# Mutating a nanobody against a Pseudomonas DUF6508 protein

The target was a DUF6508 domain-containing protein from Pseudomonas.

Target sequence: MSSTISNNDLSIILTAAPDFKRLKVAGSLDKAWRQTLWLFLHVLYQQGFVLSFDWQAEFAGKEKDLADVGALRVMSLEGVRKVLTAHVRMDRLCEGHLNSIAESGYLEQLVERLNVLRS

Starting nanobody, numbered sequentially along the chain: QVQLVESGGGSVQAGGSLRLSCAASGRTSDIDFMAWFRQAPGKERENVAVIATLVPLTYYAESVKGRFTISRDNAKNTVYLQMNSLKPEDTAVYYCAAGDYDDLGGVFNESGYYWGQGTQVTVSS

Co-folded model of the target and the binder:
């Protein structure tokens, strides 16, 4: 955990965040929405938000913590970075994983927590 | 299969402008993103800008924000990079890239995308 994320970095990331209100209206993911999600992922990588750590060891036996909305309300920036990184890495192993956490509403809660943490 | 042809590179004095074009042909209906990358001598290739094909979303590297603009003409399957206020640091080979959502890694990488041949941009001080 060596990189620091500035408020400017967070603002860039939050500007790229998907429009979750559009997702709720549409009721399912379409190609246009998936392009929005992918560009958000690209921004996370470009801003150095995705961490290099042993995410599988960190969350071994704690898999419920990766979807715990209640825990997000008190989660630190570094905690949110770790959880989001784990979901990003899971998507590379399991096609559609990020789409699933977007559909469940968890991704929106992660983004909202980042917005709160910015200021 | 997608083919990408860049044009518009050249030499310009610092402070000048250039406009790059990238025409896509072939099976373009599956392309989700078009992008510009650049590679200066001795450096790794870096993303400069990305544009989505279905939504009005773009991305710019911090080093080019406010100076470069990516745009697209869907009828022509062409993407442009307008480069203003050019600096010697912008000197590089510029590459057009195209890819889809299903590529490995979730980030533009060389194995997952179609690439143009590159066009040289040289900015003299």
């Amino acid at each position: 955990m060596s990189s620091t994320i500035s408020n400017n970095d967070l603002s860039i990331i939050l500007t790229a965040a998907p429009d979750f209100k559009r997702l709720k209206v549409a009721g399912s993911l379409d190609k246009a929405w998936r392009q929005t999600l992918w560009l958000f992922l690209h921004v996370l990588y470009q801003q150095g938000f995705v961490l290099s750590f042993d995410w599988q060891a960190e969350f071994a036996g704690k898999e419920k913590d990766l979807a715990d909305v209640g825990a997000l309300r008190v989660m630190s920036l570094e905690g949110v970075r770790k959880v989001l990184t784990a979901h990003v890495r899971m998507d590379r192993l399991c096609e559609g994983h990020l789409n699933s956490i977007a559909e469940s509403g968890y991704l929106e809660q992660l983004v909202e927590r980042l917005n709160v943490l910015r200021s | 299969q997608v083919q990408l042809v860049e044009s518009g590179g050249g030499s310009v004095q610092a402070g000048g402008s250039l406009r790059l074009s990238c025409a896509a042909s072939g099976r373009t209906s599956d392309i989700d993103f078009m992008a510009w990358f650049r590679q200066a001598p001795g450096k790794e290739r870096e993303n400069v800008a990305v544009i989505a094909t279905l939504v009005p979303l773009t991305y710019y590297a911090e080093s080019v924000k406010g100076r470069f603009t990516i745009s697209r003409d869907n009828a022509k399957n062409t993407v442009y990079l307008q480069m203003n206020s050019l600096k010697p640091e912008d000197t590089a080979v510029y590459y057009c890239a195209a890819g889809d959502y299903d590529d490995l890694g979730g980030v533009f990488n060389e194995s997952g995308y179609y690439w143009g041949q590159g066009t040289q941009v040289t900015v003299s001080s």

All structures and binding outcomes described here were predicted by a model, not measured in an experiment.

## F108R

In the starting design, Phe108 of the binder's CDR3 loop lay against target Trp38. With arginine in its place, the binder was predicted to bind about as well as before. Arg108 met target Tyr45 but also approached the positive charges of target Arg89 and Arg92, so repulsion may have offset any benefit. The starting design remained the current lead.

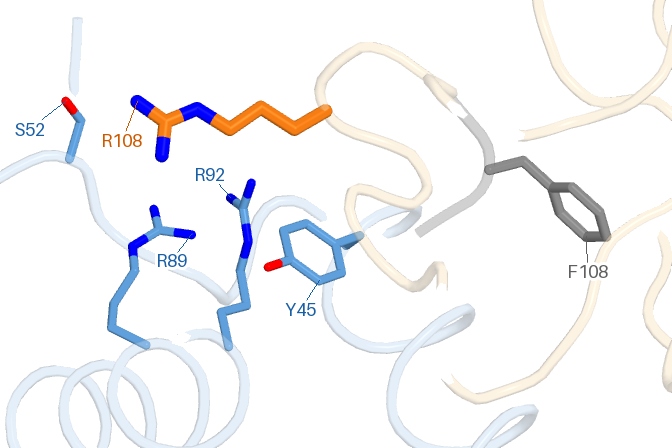
F108R near target Tyr45, Ser52, Arg89 and Arg92 (blue), with the old side chain in gray, the new one in orange and the old binder superimposed on the new pose. Dashes in these pictures mark polar contacts in a single prediction; only those that persist from model to model count as bonds in the text.

## V107L

Binder Val107, also in CDR3, only grazed target Trp38 and His42. The model indicated that leucine left the strength of the interface essentially intact. Leu107 reached both rings, and binder Val50 gained contact with target Trp38, but the extra packing brought no clear advantage. The mutation was not carried forward.

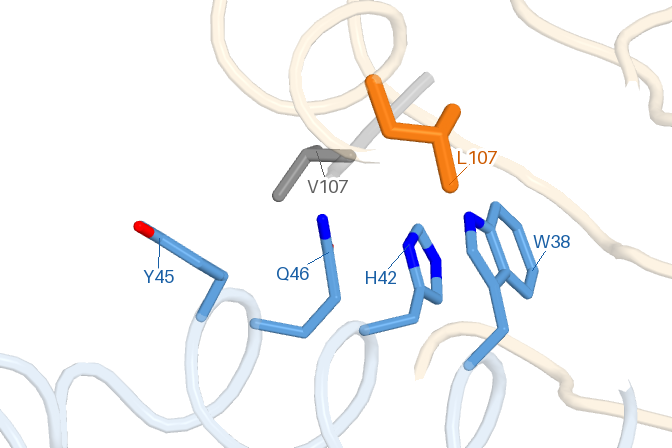
V107L with target Trp38, His42, Tyr45 and Gln46.

## N109D

Asn109 in the binder's CDR3 had no consistent partner on the target. With N109D, the binder was expected to bind more tightly, and this mutant became the current lead.

Asp109 formed a salt bridge with target Arg92. Aspartate is nearly the same shape as asparagine, so the added negative charge was the likely source of the gain. Elsewhere, the backbone of binder Val55 gained a hydrogen bond to target Gln35, binder Tyr59 gained one to target Gln47, and binder Tyr101 reached target Leu37.

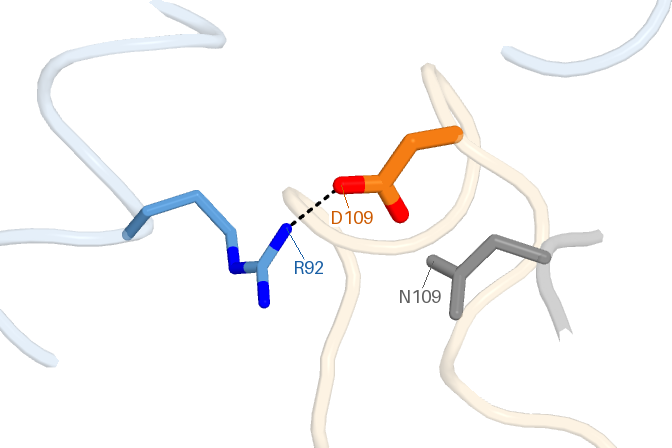
N109D and target Arg92, with the old binder superimposed on the new pose.

## Y59A

Binder Tyr59, in CDR2, rested against target His42, Val43 and Gln46 and hydrogen-bonded to Gln47. Predicted affinity following its replacement by alanine turned out far lower than that of the current lead. The model could not place the mutant reliably, so no new contacts could be assigned. A methyl group probably could not cover the stretch of helix that the ring had spanned. Tyr59 was retained.

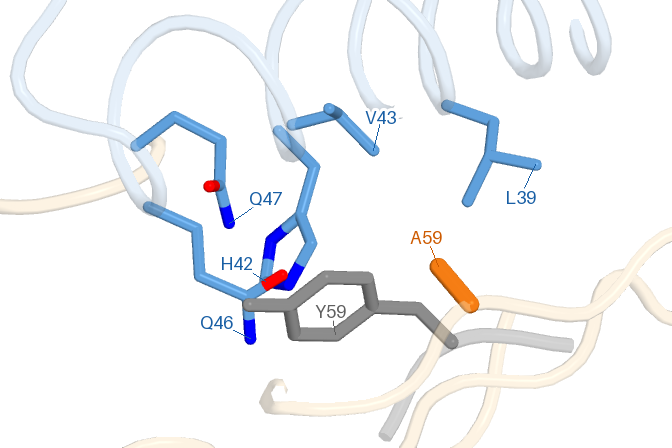
Y59A with target Leu39, His42, Val43, Gln46 and Gln47.

## L54S

Leu54 of the binder's CDR2 touched target Lys31 and Ala32 and made a backbone hydrogen bond to Gln35. The serine mutant ended up with about the same predicted binding as the current lead. Ser54 kept the backbone bond and traded the packing for a side-chain hydrogen bond to target Gln35, while binder Val55 lost its backbone bond to that residue. These changes may have roughly cancelled, and the mutation was set aside.

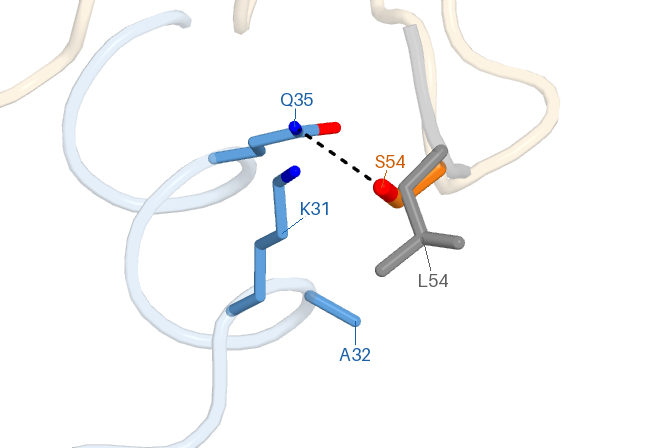
L54S with target Lys31, Ala32 and Gln35.

## Y101V

Binder Tyr101, in CDR3, contacted target Arg34, Leu37 and Asn99, with a hydrogen bond to the last. According to the model, valine at this position strengthened the interface, making N109D+Y101V the current lead.

Val101 nestled against target Arg34, Gln35 and Trp38 and formed a backbone hydrogen bond to Arg34. Its neighbor, binder Asp102, gained a backbone bond to the same arginine and a salt bridge with target Lys31. The smaller side chain probably let the loop settle closer to the helix. Binder Val55 also reached target Thr36, although binder Ser29 and Val55 lost backbone bonds to the target, and binder Tyr113 largely lost contact with target Trp38.

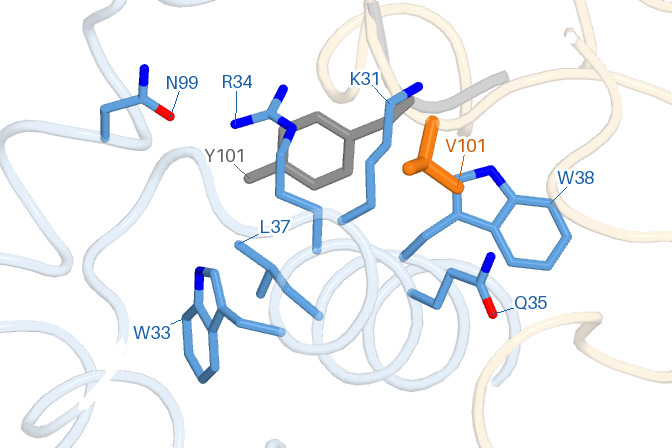
Y101V with target Lys31, Trp33, Arg34, Gln35, Leu37, Trp38 and Asn99.

## Y113L

In the current lead, CDR3 residue Tyr113 only brushed target Trp38. With leucine there, the binder was expected to bind less tightly, and tyrosine was kept. Leu113 found no stable partner, and binder Val101 and Asp102 lost their backbone hydrogen bonds to target Arg34. New salt bridges elsewhere did not compensate. The tyrosine may have mattered chiefly as a support for the loop's shape.

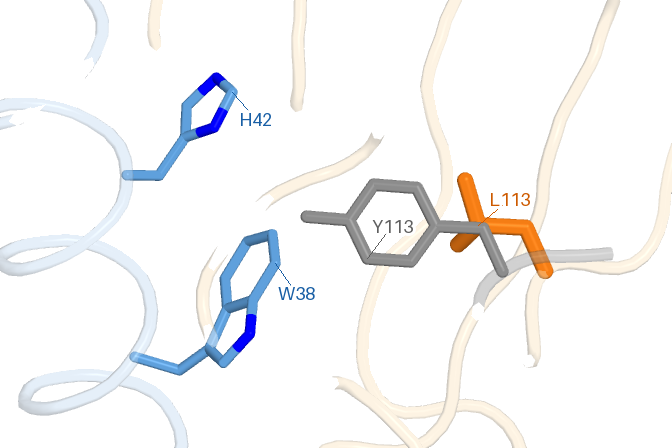
Y113L with target Trp38 and His42.

## D103E

Asp103 in the binder's CDR3 sat near target Asp91, another negative charge. After its extension to glutamate, computed affinity came out lower, so the current lead stood. Glu103 escaped the like-charge pairing but made no lasting target contact. Binder Val101 and Asp102 lost their backbone bonds to target Arg34, and Val101 parted from target Gln35. Disturbing the loop apparently cost more than relieving the repulsion saved.

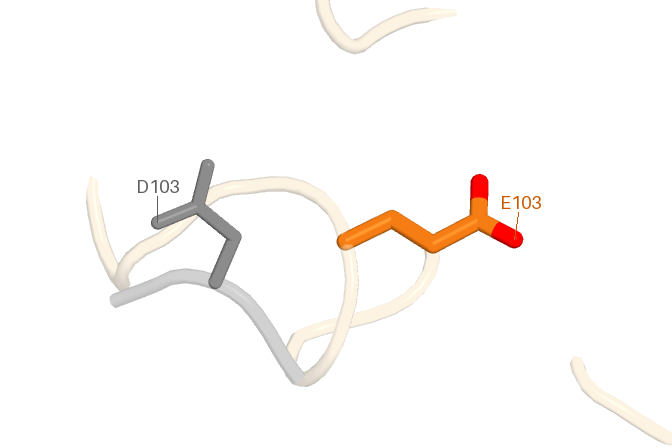
D103E, with the old binder superimposed on the new pose and no target residue near enough to draw.

## F108Y

By this stage, binder Phe108 occupied a largely hydrophobic site formed by the target's Leu41, Leu44, Tyr45, Val50, Val88 and Arg89. As for the change to tyrosine, the binder ended up binding worse in the prediction, and phenylalanine stayed.

Tyr108 hydrogen-bonded to the backbone of target Val88 and touched target Tyr45, Val88 and Arg92, but left the rest of the site. Satisfying the hydroxyl probably drew the ring away from the nonpolar side chains. Arginine may have been tolerated earlier because Phe108 in the starting design lay elsewhere and had no such fit to lose.

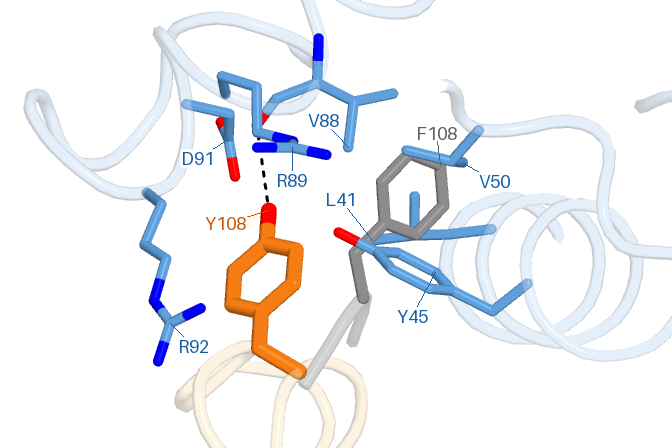
F108Y with target Leu41, Tyr45, Val50, Val88, Arg89, Asp91 and Arg92.

## Y59R

Binder Tyr59 still spanned target His42, Val43 and Gln46 and hydrogen-bonded to Gln47. The model indicated that arginine weakened the interface, and the mutation was dropped. Arg59 kept only the contacts with target His42 and Val43, and binder Glu110 lost its hydrogen bond to target Gln46. A long side chain seemed to replace part of the ring's packing, consistent with a milder penalty than alanine had incurred.

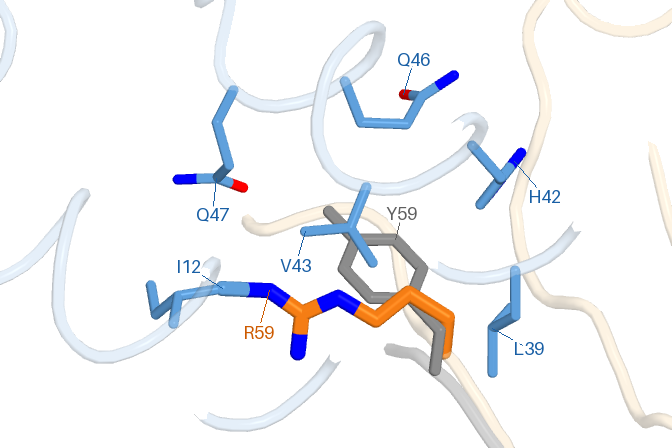
Y59R with target Ile12, Leu39, His42, Val43, Gln46 and Gln47.

## V55N

Val55 of the binder's CDR2 sat against target Ala32 and Thr36. With V55N, the binder was expected to bind far less tightly, so valine was retained. Asn55 hydrogen-bonded to target Gln35 and the backbone of Ala32 but no longer touched Thr36. Meanwhile, binder Thr53 lost its backbone bond to target Gln35, and binder Asp102 its salt bridge with target Lys31. The amide probably satisfied itself at the expense of a better existing network.

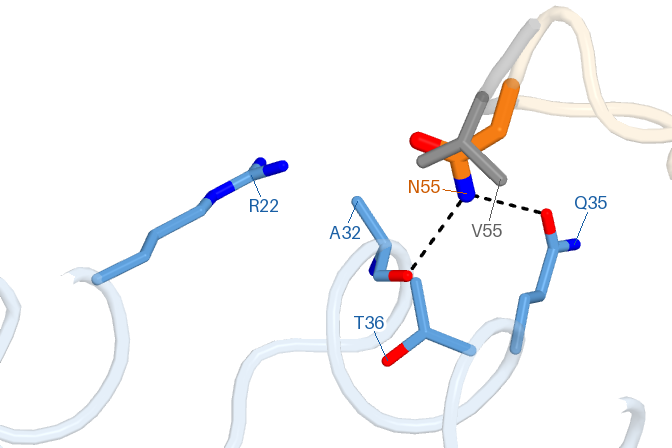
V55N with target Arg22, Ala32, Gln35 and Thr36.

## F33L

Binder Phe33, in CDR1, leaned on target Trp38. Predicted affinity following the mutation to leucine turned out lower, leaving the current lead unchanged. Leu33 still touched the tryptophan, but binder Val50 no longer did, and binder Tyr59 and Glu62 lost their respective links to target Gln47 and Ile12. The smaller, nonplanar side chain may have altered how the whole binder was seated.

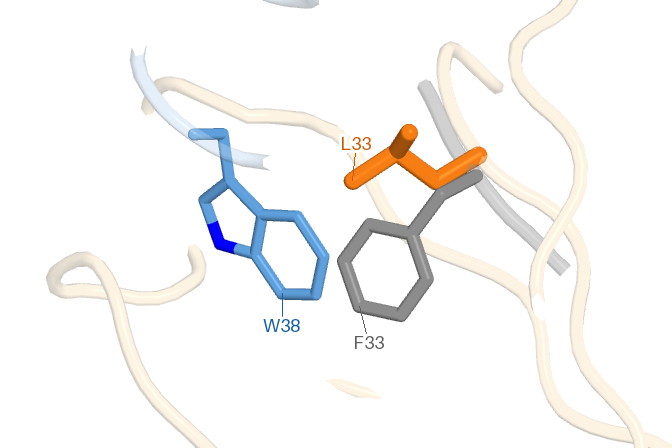
F33L with target Trp38.

## F33Y

The same binder Phe33, beside target Trp38, was next changed to tyrosine. This mutant ended up with worse predicted binding and was not kept. Tyr33 preserved the ring contact and added a hydrogen bond to the tryptophan, yet the bonds from binder Tyr59 to target Gln47 and from binder Val101 to target Arg34 disappeared. Together with F33L, this suggested a close fit that tolerated neither a smaller side chain nor an added hydroxyl.

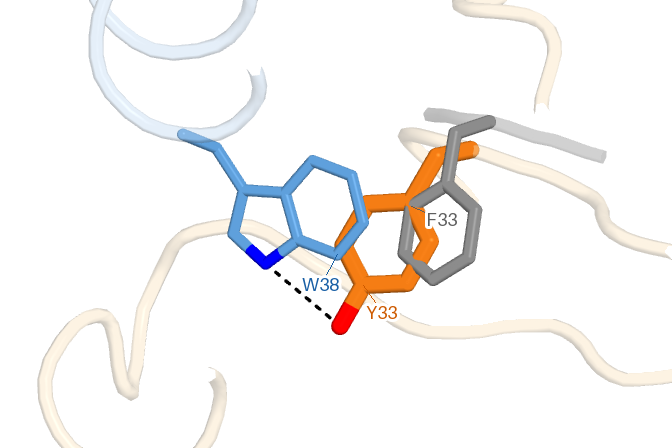
F33Y with target Trp38.

## V101F

Binder Val101 contacted target Arg34, Gln35 and Trp38, with a backbone hydrogen bond to Arg34. In the model, phenylalanine here weakened the interface, and valine stayed. Phe101 touched the same residues but lacked the backbone bond. Binder Asp102 also lost its salt bridge with target Lys31, and binder Gly105 its backbone bond to target Asp91. Like the original tyrosine, the bulky ring probably held the loop away from the helix.

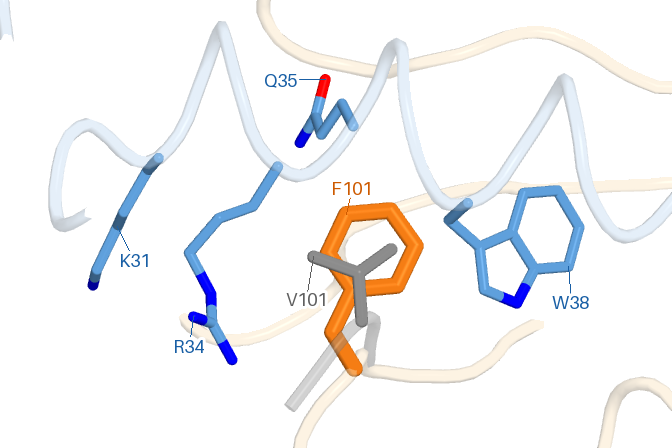
V101F with target Lys31, Arg34, Gln35 and Trp38.

## V107K

In the current lead, binder Val107 was tucked against target Trp38, Leu41 and His42. With lysine substituted, the binder was expected to bind less tightly, and the mutation was discarded. Lys107 left these partners for target Tyr45, and binder Val101 lost its backbone bond to target Arg34. Since leucine had been tolerated in the starting design, the likely problem was placing a charge against a largely nonpolar surface.

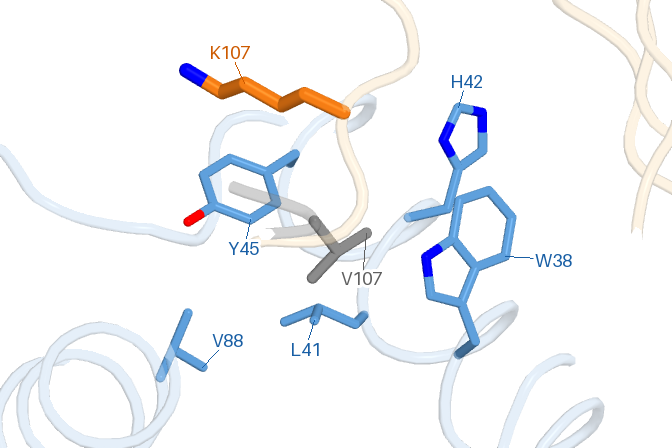
V107K with target Trp38, Leu41, His42, Tyr45 and Val88.

## N109D+Y101V

The best design overall was N109D+Y101V. It was predicted to bind far better than the starting nanobody, and its interface was modelled with confidence.

Final sequence: QVQLVESGGGSVQAGGSLRLSCAASGRTSDIDFMAWFRQAPGKERENVAVIATLVPLTYYAESVKGRFTISRDNAKNTVYLQMNSLKPEDTAVYYCAAGDVDDLGGVFDESGYYWGQGTQVTVSS

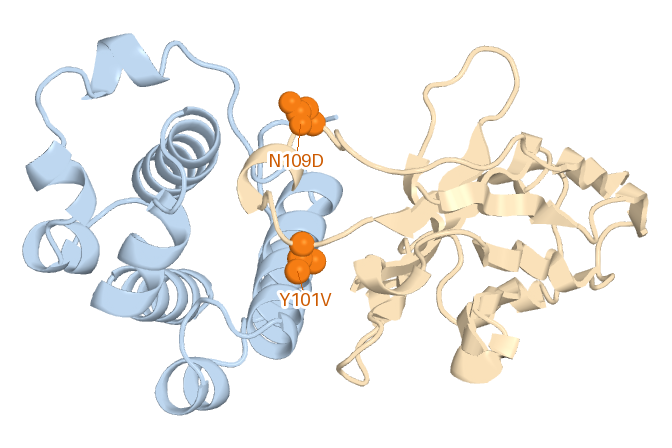
The whole final complex, with the target in pale blue, the binder in pale orange and the side chains introduced by N109D+Y101V as orange spheres.

## What the target wanted from a binder

The predictions favored a binder that covered the target's helical surface from Lys31 to Gln47 with closely fitting, mostly nonpolar side chains. On the binder, this meant phenylalanine at 33 against target Trp38, valine at 55 against target Ala32 and Thr36, and tyrosine at 59 reaching from target His42 to Gln47. In CDR3, it meant a compact residue such as valine at 101, an aliphatic one at 107, and phenylalanine at 108 in the site around target Leu41 and Val88.

Around this core, the predictions favored acidic residues opposite the target's basic ones: binder Asp109 at target Arg92, and binder Asp32 and Asp102 at target Lys31. Binder position 54 accepted serine, whereas Asp103 and Tyr113 fared better than their replacements despite little direct contact.

The changes to avoid were an aromatic ring at binder position 101, loss of the ring at 33 or 59, and polar or charged groups at the fitted positions 33, 55, 107 and 108. Many mutants with lower predicted affinity gained a hydrogen bond or salt bridge while losing the backbone bond between binder Val101 and target Arg34. The predictions thus favored preserving the close fit of CDR3 against the helix over adding polar contacts that disturbed it.